The binder covered a patch of β-strands and loops, rich in lysine and arginine, on a tail fiber assembly protein from Pasteurellaceae. It was a 78-residue helical minibinder.

Target sequence: MTINFDNNGFALESGEITVYTTDHNGIFRQKTTEYVSEGGSLAAGSYFDAPPKAKKGFVIRRQKHGWDYLADNRGMYYDTETGAPVEHTEFGELPQNLTPIAPLTEPCKWNGETWVKDEEKQPHF

Starting binder: NPKKPLKEMTEEELIDEMVEIWQDYGVNYPKYEAALKEFVERVGDKELARKVALEVAGYVPVEQREGFLSAFQRVMAQ

Modelled complex:
Amino acid sequence: MTINFDNNGFALESGEITVYTTDHNGIFRQKTTEYVSEGGSLAAGSYFDAPPKAKKGFVIRRQKHGWDYLADNRGMYYDTETGAPVEHTEFGELPQNLTPIAPLTEPCKWNGETWVKDEEKQPHF
Amino acid sequence: NPKKPLKEMTEEELIDEMVEIWQDYGVNYPKYEAALKEFVERVGDKELARKVALEVAGYVPVEQREGFLSAFQRVMAQ
Repeated sequence: MTINFDNNGFALESGEITVYTTDHNGIFRQKTTEYVSEGGSLAAGSYFDAPPKAKKGFVIRRQKHGWDYLADNRGMYYDTETGAPVEHTEFGELPQNLTPIAPLTEPCKWNGETWVKDEEKQPHF
Repeated sequence: NPKKPLKEMTEEELIDEMVEIWQDYGVNYPKYEAALKEFVERVGDKELARKVALEVAGYVPVEQREGFLSAFQRVMAQ
């Protein structure tokens, strides 16, 4: 950081500064430079504190006062009630009704850990 | 004091180095590819560099992963 800011976040001089930016979901995207005019503030989604080191299986999300890890469980799963494939597009813990384990080719039901044969129930397709 | 030479690093240390390259440059493709090229040249072992890159892909957010791997593949083709 090469310029000073007052206590309200307004620049005391003009210049380029190193910033850490996010996407529209607050997920860390890039380290870059931003020009700030005297009396201006950082652009929305720009921060001057660096994110922590990347961690496998996580994204880094901006919080009010820093960065946090957020589990990245996005991908293809199966609904444990129906056996239907589901694309999960949300960050965070995987919902309990989704499993990466494909259902059996025979009629089956989810027992909480895996698919077992179910003579009375048919998955929906 | 400079870090130990890349040729002397373990696979885990090399993963850390490549992750750092991604976090510093990842969306700035010219600087990113230049840094990856230098990394691959200094490692001196293309199979090891490829193994490291595949592992590092798991540290890259899913929407950026294809770009990361494509940049690495372009470096390896040089």

Each step was compared with the parent sequence, meaning the best design up to that point. All structures and binding effects were computed, and experiments would be needed to confirm them.

## Step 1: Val27Pro/Lys37Leu

Binder Val27, in a loop, lay against target Gln30, while Lys37 in helix 2 had no lasting target contact. With Val27Pro/Lys37Leu the modelled interaction got stronger, and both changes were kept. Pro27 rested on target Arg29 as well as Gln30, and Leu37 stayed clear of the interface. Proline may have stiffened the loop against this strand, although neither change was tested alone.

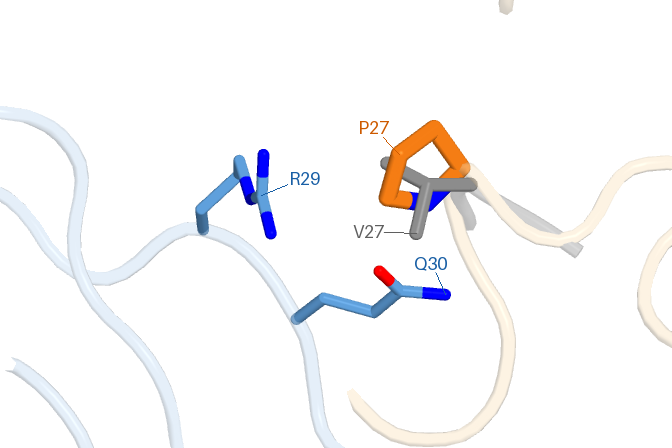
Val27Pro beside target Arg29 and Gln30, with the old side chain gray, the new one orange and target residues blue. Here and below, any dashes link polar atoms that lie close in one sampled model; the text goes by what most predictions agree on, which may be fewer bonds.

## Step 2: Asp16Glu/Tyr59Asp

Asp16 in binder helix 1 formed a salt bridge with target Lys53, and Tyr59 in helix 3 lay along target Ala54, Lys55 and Lys56. The double change ranked far lower and was discarded. The variant could not be placed reliably on the target. Losing the tyrosine was a plausible cause, since aspartate cannot cover the hydrocarbon stems of lysines as a ring can.

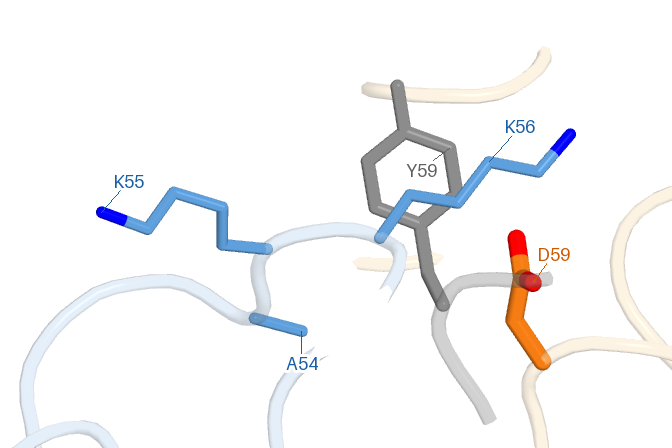
Tyr59Asp with target Ala54, Lys55 and Lys56.

## Step 3: Tyr59His

Tyr59His put a different ring at the binder position that covered target Ala54 to Lys56. It was predicted to be strongly deleterious and was dropped. No dependable binding mode emerged. This single change suggested that the loop needed tyrosine's larger, less polar ring, or perhaps its hydroxyl.

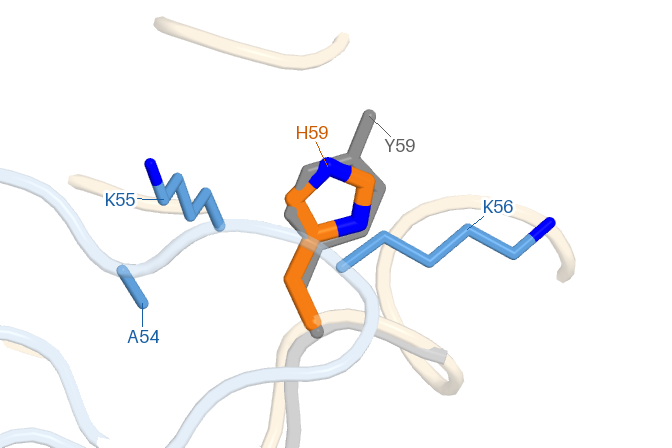
Tyr59His with target Ala54, Lys55 and Lys56.

## Step 4: Val19Met/Asn28Ile

Binder Val19 in helix 1 grazed target Ala54, and the binder loop residue Asn28 brushed target Gln30. Val19Met/Asn28Ile ranked much lower, so the parent sequence stood. The complex could not be modelled with confidence, and such light original contacts did not explain why. Methionine may have crowded the interface, or β-branched isoleucine may have strained the loop.

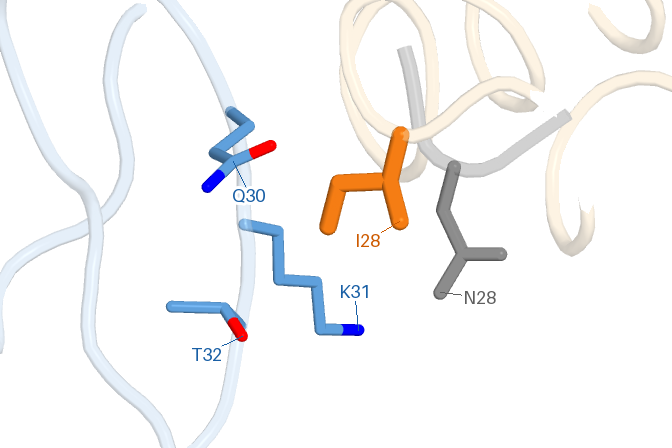
Asn28Ile near target Gln30, Lys31 and Thr32.

## Step 5: Glu63Val/Gln64Leu

In binder helix 4, Glu63 paired with target Arg74 but also sat near the like charge of target Asp23. Gln64 only skimmed target Arg29. Making both hydrophobic was predicted to be neutral and was not adopted. Val63 and Leu64 made marginal contact with Arg74 and Arg29, respectively. Relief from repulsion may have offset the lost salt bridge.

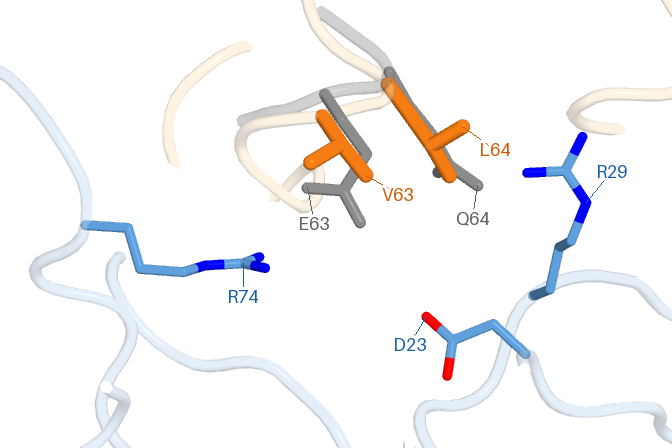
Glu63Val/Gln64Leu with target Asp23, Arg29 and Arg74.

## Step 6: Asp16Asn/Val62Thr

Asp16Asn removed the binder charge facing target Lys53, and Val62Thr replaced a helix 4 residue that leaned on target Asp72. The ranking hardly moved, and neither change was kept. Asn16 retained only a faint contact with Lys53. Thr62 hydrogen-bonded to Asp72, including through backbone, and lay against target Arg74. Either a gain and a loss cancelled, or both were small.

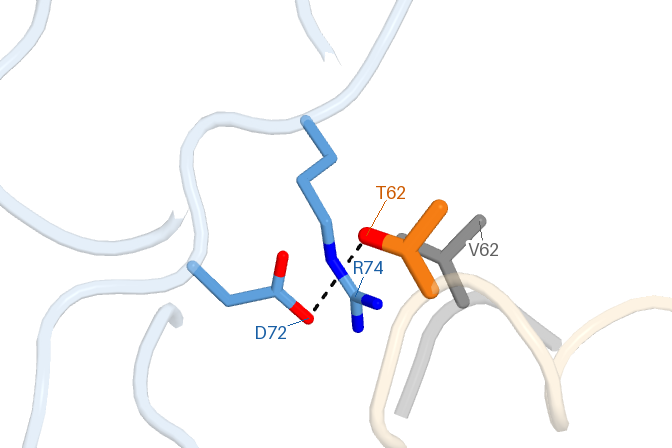
Val62Thr with target Asp72 and Arg74.

## Step 7: Val62Tyr

Binder Val62, resting on target Asp72, was changed to tyrosine. This variant was predicted to bind more tightly and became the parent sequence. Tyr62 made a backbone hydrogen bond with Asp72, spread across target Arg74 and Gly75, and hydrogen-bonded to target Glu87. Threonine had also bonded to Asp72 without a net gain, so the advantage probably came from tyrosine's reach: a flat ring suits an arginine side chain and the exposed backbone of a glycine.

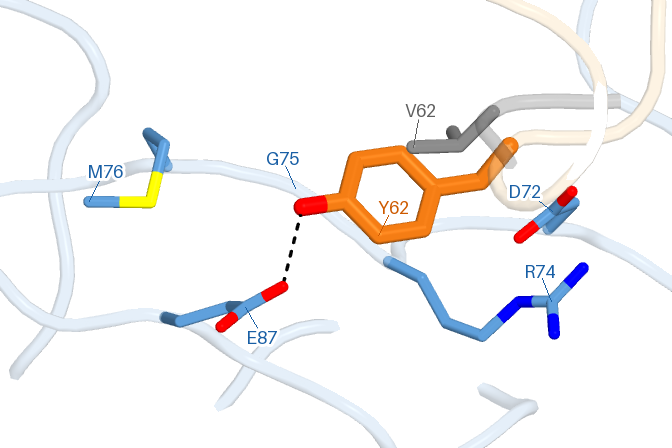
Val62Tyr with target Asp72, Arg74, Gly75, Met76 and Glu87.

## Step 8: Arg42Glu

Arg42 in binder helix 2 had no persistent contact with the target. Reversing its charge left the modelled interaction about as strong as before, and the change was set aside. Glu42 found no partner either, probably lying too far from the basic patch for its charge to matter.

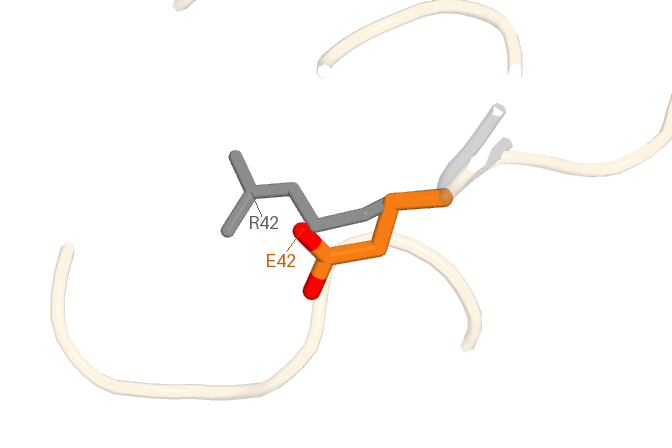
Arg42Glu, with no target residue close enough to be drawn.

## Step 9: Gln23Asp/Tyr59Asp

Gln23 in binder helix 1 hydrogen-bonded to the backbone of target Pro52 and Ala54 and nestled against Lys53 and Ala54. Tyr59 covered target Ala54 to Lys56. Changing both to aspartate was predicted to be highly deleterious, and the variant was rejected. Its position on the target was uncertain. Aspartate lacks glutamine's length and hydrogen-bond-donating amide, but the loss of Tyr59 could have sufficed.

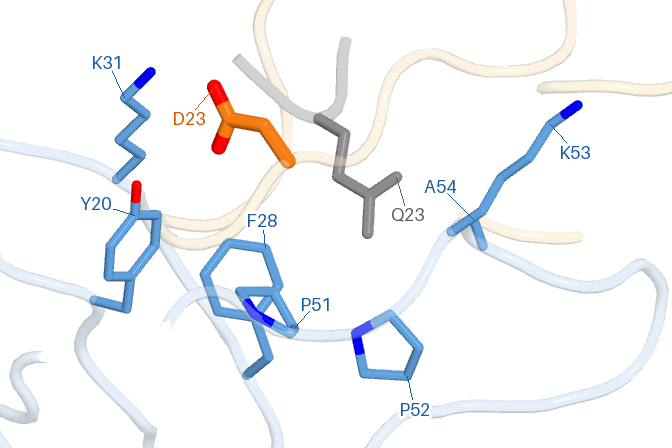
Gln23Asp laid onto the earlier design's pose, with target Tyr20, Phe28, Lys31 and Pro51 to Ala54.

## Step 10: Asp16Glu/Glu55Gln

Binder Asp16 formed a salt bridge with target Lys53, as Glu55 in helix 3 did with target Lys56. Asp16Glu/Glu55Gln ranked level with the parent sequence, which was retained. Glu16 lost steady contact, while Gln55 held Lys56 through a hydrogen bond. Neither salt bridge seemed essential, perhaps because exposed ion pairs compete with water. The result also pointed to Tyr59Asp as the damaging change in step 2.

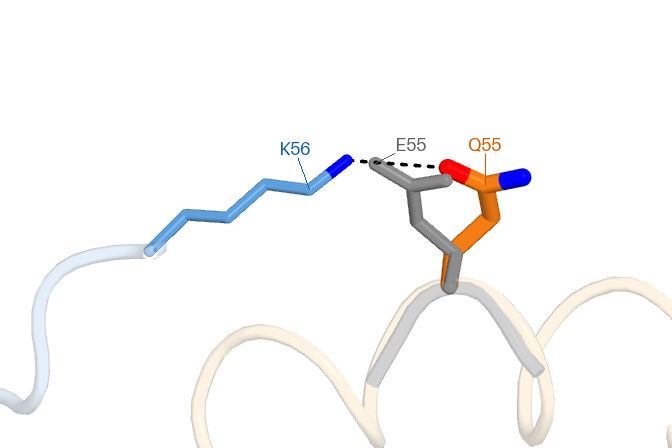
Glu55Gln with target Lys56.

## Step 11: Lys46Arg

Lys46 in binder helix 3 did not regularly touch the target. Lys46Arg was predicted to be neutral and was not carried forward. Arginine preserved the charge and likewise stayed off the interface, which probably explained the indifference.

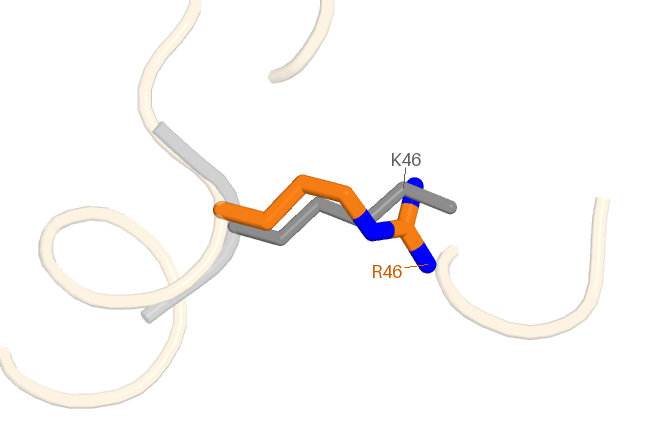
Lys46Arg, with no target residue near enough to show.

## Step 12: Asp16Pro

Binder Asp16, which leaned on target Lys53 and paired with its charge, was changed to proline. The ranking was essentially unchanged, and Asp16 stayed. Pro16 had no stable target contact. Although proline often disrupts helices, it was tolerated here, and the Lys53 salt bridge again appeared dispensable.

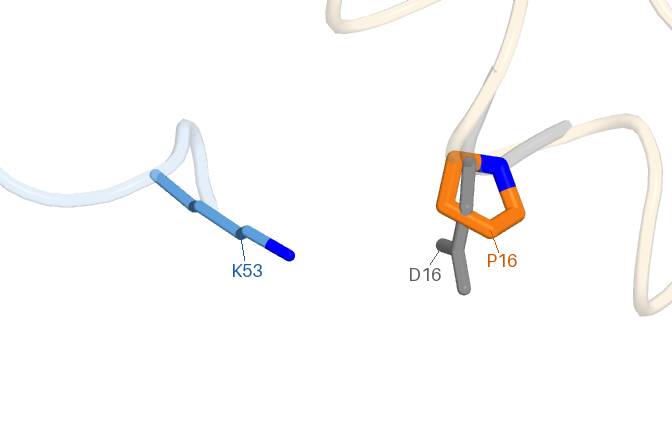
Asp16Pro beside target Lys53.

## Step 13: Gln23Phe/Gly58Gln

Binder Gln23 gripped the backbone of target Pro52 and Ala54, and Gly58 in helix 3 shared a backbone hydrogen bond with target Gly57. After Gln23Phe/Gly58Gln the modelled interaction got weaker, and the pair was discarded.

Phe23 met target Phe28 and made a backbone hydrogen bond with target Lys31. Gln58 kept the Gly57 bond and lay against target Lys56. Elsewhere, binder Arg65 gained a salt bridge to target Asp72, but binder Asp24 lost its bridge to Lys31, and binder Gln64 lost a hydrogen bond to the target Arg29 backbone. The binder seemed to have shifted, possibly because phenylalanine could not replace glutamine's hydrogen bonds, though Gly58Gln may have contributed.

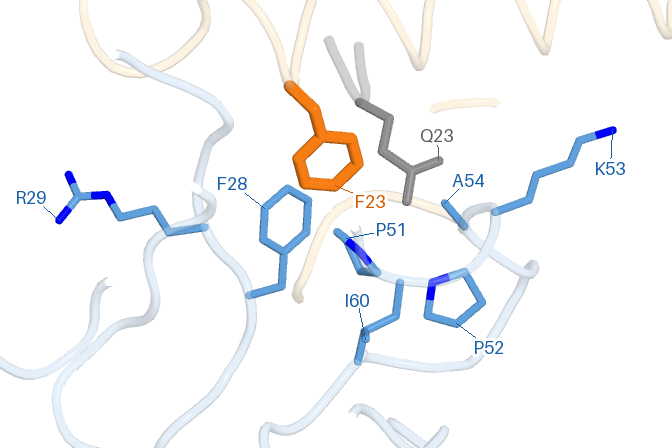
Gln23Phe with target Phe28, Arg29, Pro51 to Ala54 and Ile60.

## Step 14: Tyr32Leu/Glu63Asp

Tyr32 in binder helix 2 had no steady partner on the target, and Glu63 lay between attractive target Arg74 and repulsive target Asp23. Tyr32Leu/Glu63Asp was predicted to be beneficial, and both changes entered the parent sequence. The shorter Asp63 kept the salt bridge without approaching Asp23, while Leu32 remained off the interface. Hydrogen bonds from binder Tyr62 to target Glu87 and from binder Gln64 to target Arg29 disappeared. Reduced repulsion was a plausible explanation for the gain, but an effect of Leu32 within the binder could not be excluded.

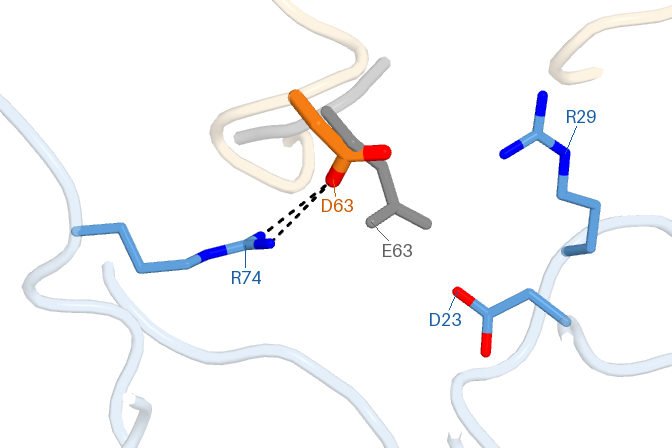
Glu63Asp with target Asp23, Arg29 and Arg74.

## Step 15: Val19Phe/Asp24Ser

In binder helix 1, Val19 lightly touched target Ala54, and Asp24 formed a salt bridge with target Lys31. The variant carrying Val19Phe/Asp24Ser was predicted to bind far more weakly and was dropped. Phe19 pressed on Ala54, Ser24 made a backbone hydrogen bond with target Gln30, and binder Gln64 settled against target Arg29. However, binder Asp16 and Gln23 no longer rested on target Lys53, and Gln23 lost its bond to target Pro52. The bulky ring may have levered helix 1 off this loop, with the missing salt bridge possibly adding to the cost.

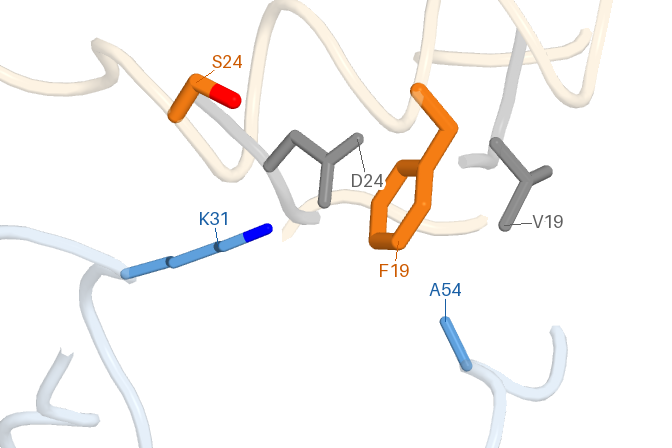
Val19Phe/Asp24Ser with target Lys31 and Ala54.

## Step 16: Pro27Val/Tyr59Glu

Pro27Val reverted the binder residue lying on target Arg29 and Gln30, while Tyr59Glu replaced the ring covering target Ala54 to Lys56. Together they ranked far below the parent sequence and were not kept. No trustworthy arrangement of the complex was found. Since the starting design had docked with Val27, Tyr59Glu was the likelier cause: a complementary charge apparently could not substitute for the ring.

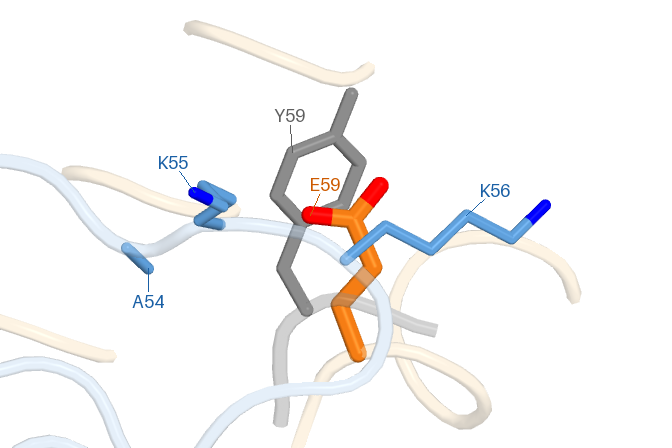
Tyr59Glu with target Ala54, Lys55 and Lys56.

## Step 17: Asp63Trp

Binder Asp63, the salt-bridge partner of target Arg74, was changed to tryptophan. The modelled interaction became much weaker, so Asp63 remained. Trp63 lay against target Val59, Arg74 and Phe91, but the salt bridge was gone. Valine had been tolerated here in step 5, so lost charge alone seemed an incomplete explanation. The large indole may also have fitted poorly.

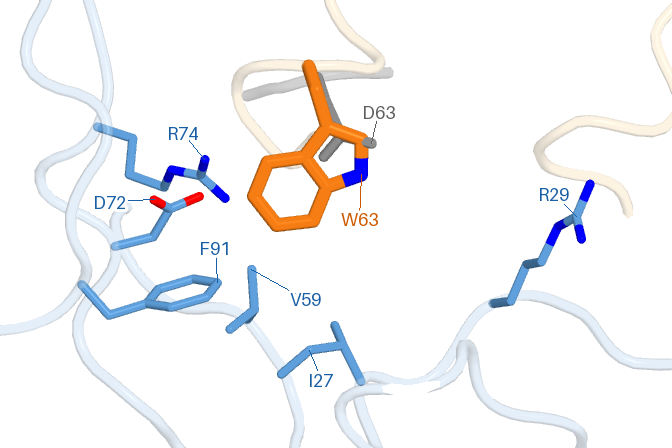
Asp63Trp with target Ile27, Arg29, Val59, Asp72, Arg74 and Phe91.

## What the target wanted from a binder

The best design came from step 14 and carried Val27Pro/Tyr32Leu/Lys37Leu/Val62Tyr/Glu63Asp. It ranked far higher than the start, with a confidently predicted interface.

Final binder: NPKKPLKEMTEEELIDEMVEIWQDYGPNYPKLEAALLEFVERVGDKELARKVALEVAGYVPYDQREGFLSAFQRVMAQ

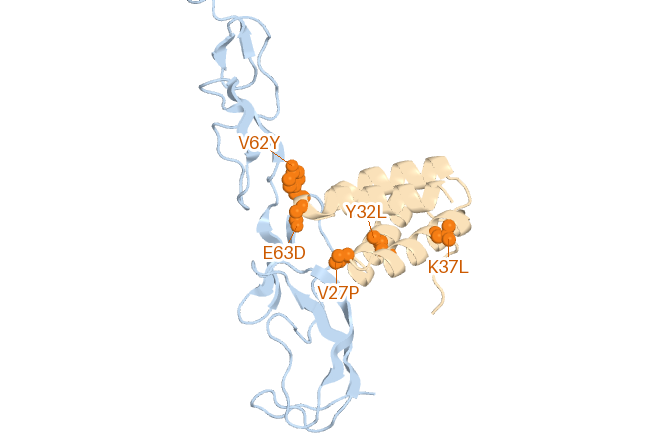
The final complex, with the target pale blue, the binder pale orange and side chains that differ from the start as orange spheres.

The predictions favored tyrosine at binder position 59, covering target Ala54 to Lys56, and at position 62, covering target Arg74 and Gly75. With less direct evidence, they favored Gln23 to bond with the target Pro52 and Ala54 backbone, Pro27 against target Arg29 and Gln30, Asp24 opposite target Lys31, and a short acid at position 63 to reach target Arg74 while avoiding target Asp23. Binder Gly58 and Pro61 completed the interface at target Gly57 and Val59, though neither was tested alone. Binder positions 16 and 55 tolerated losing their salt bridges, and the changes at 42 and 46 made little difference.

The predictions argued against histidine or an acid at binder position 59 and tryptophan at 63. Larger side chains at 19 and replacements of Gln23 also fared poorly, but were only tried alongside other changes. Despite its many positive charges, this surface appeared to reward well-placed rings and backbone hydrogen bonds more than added negative charge.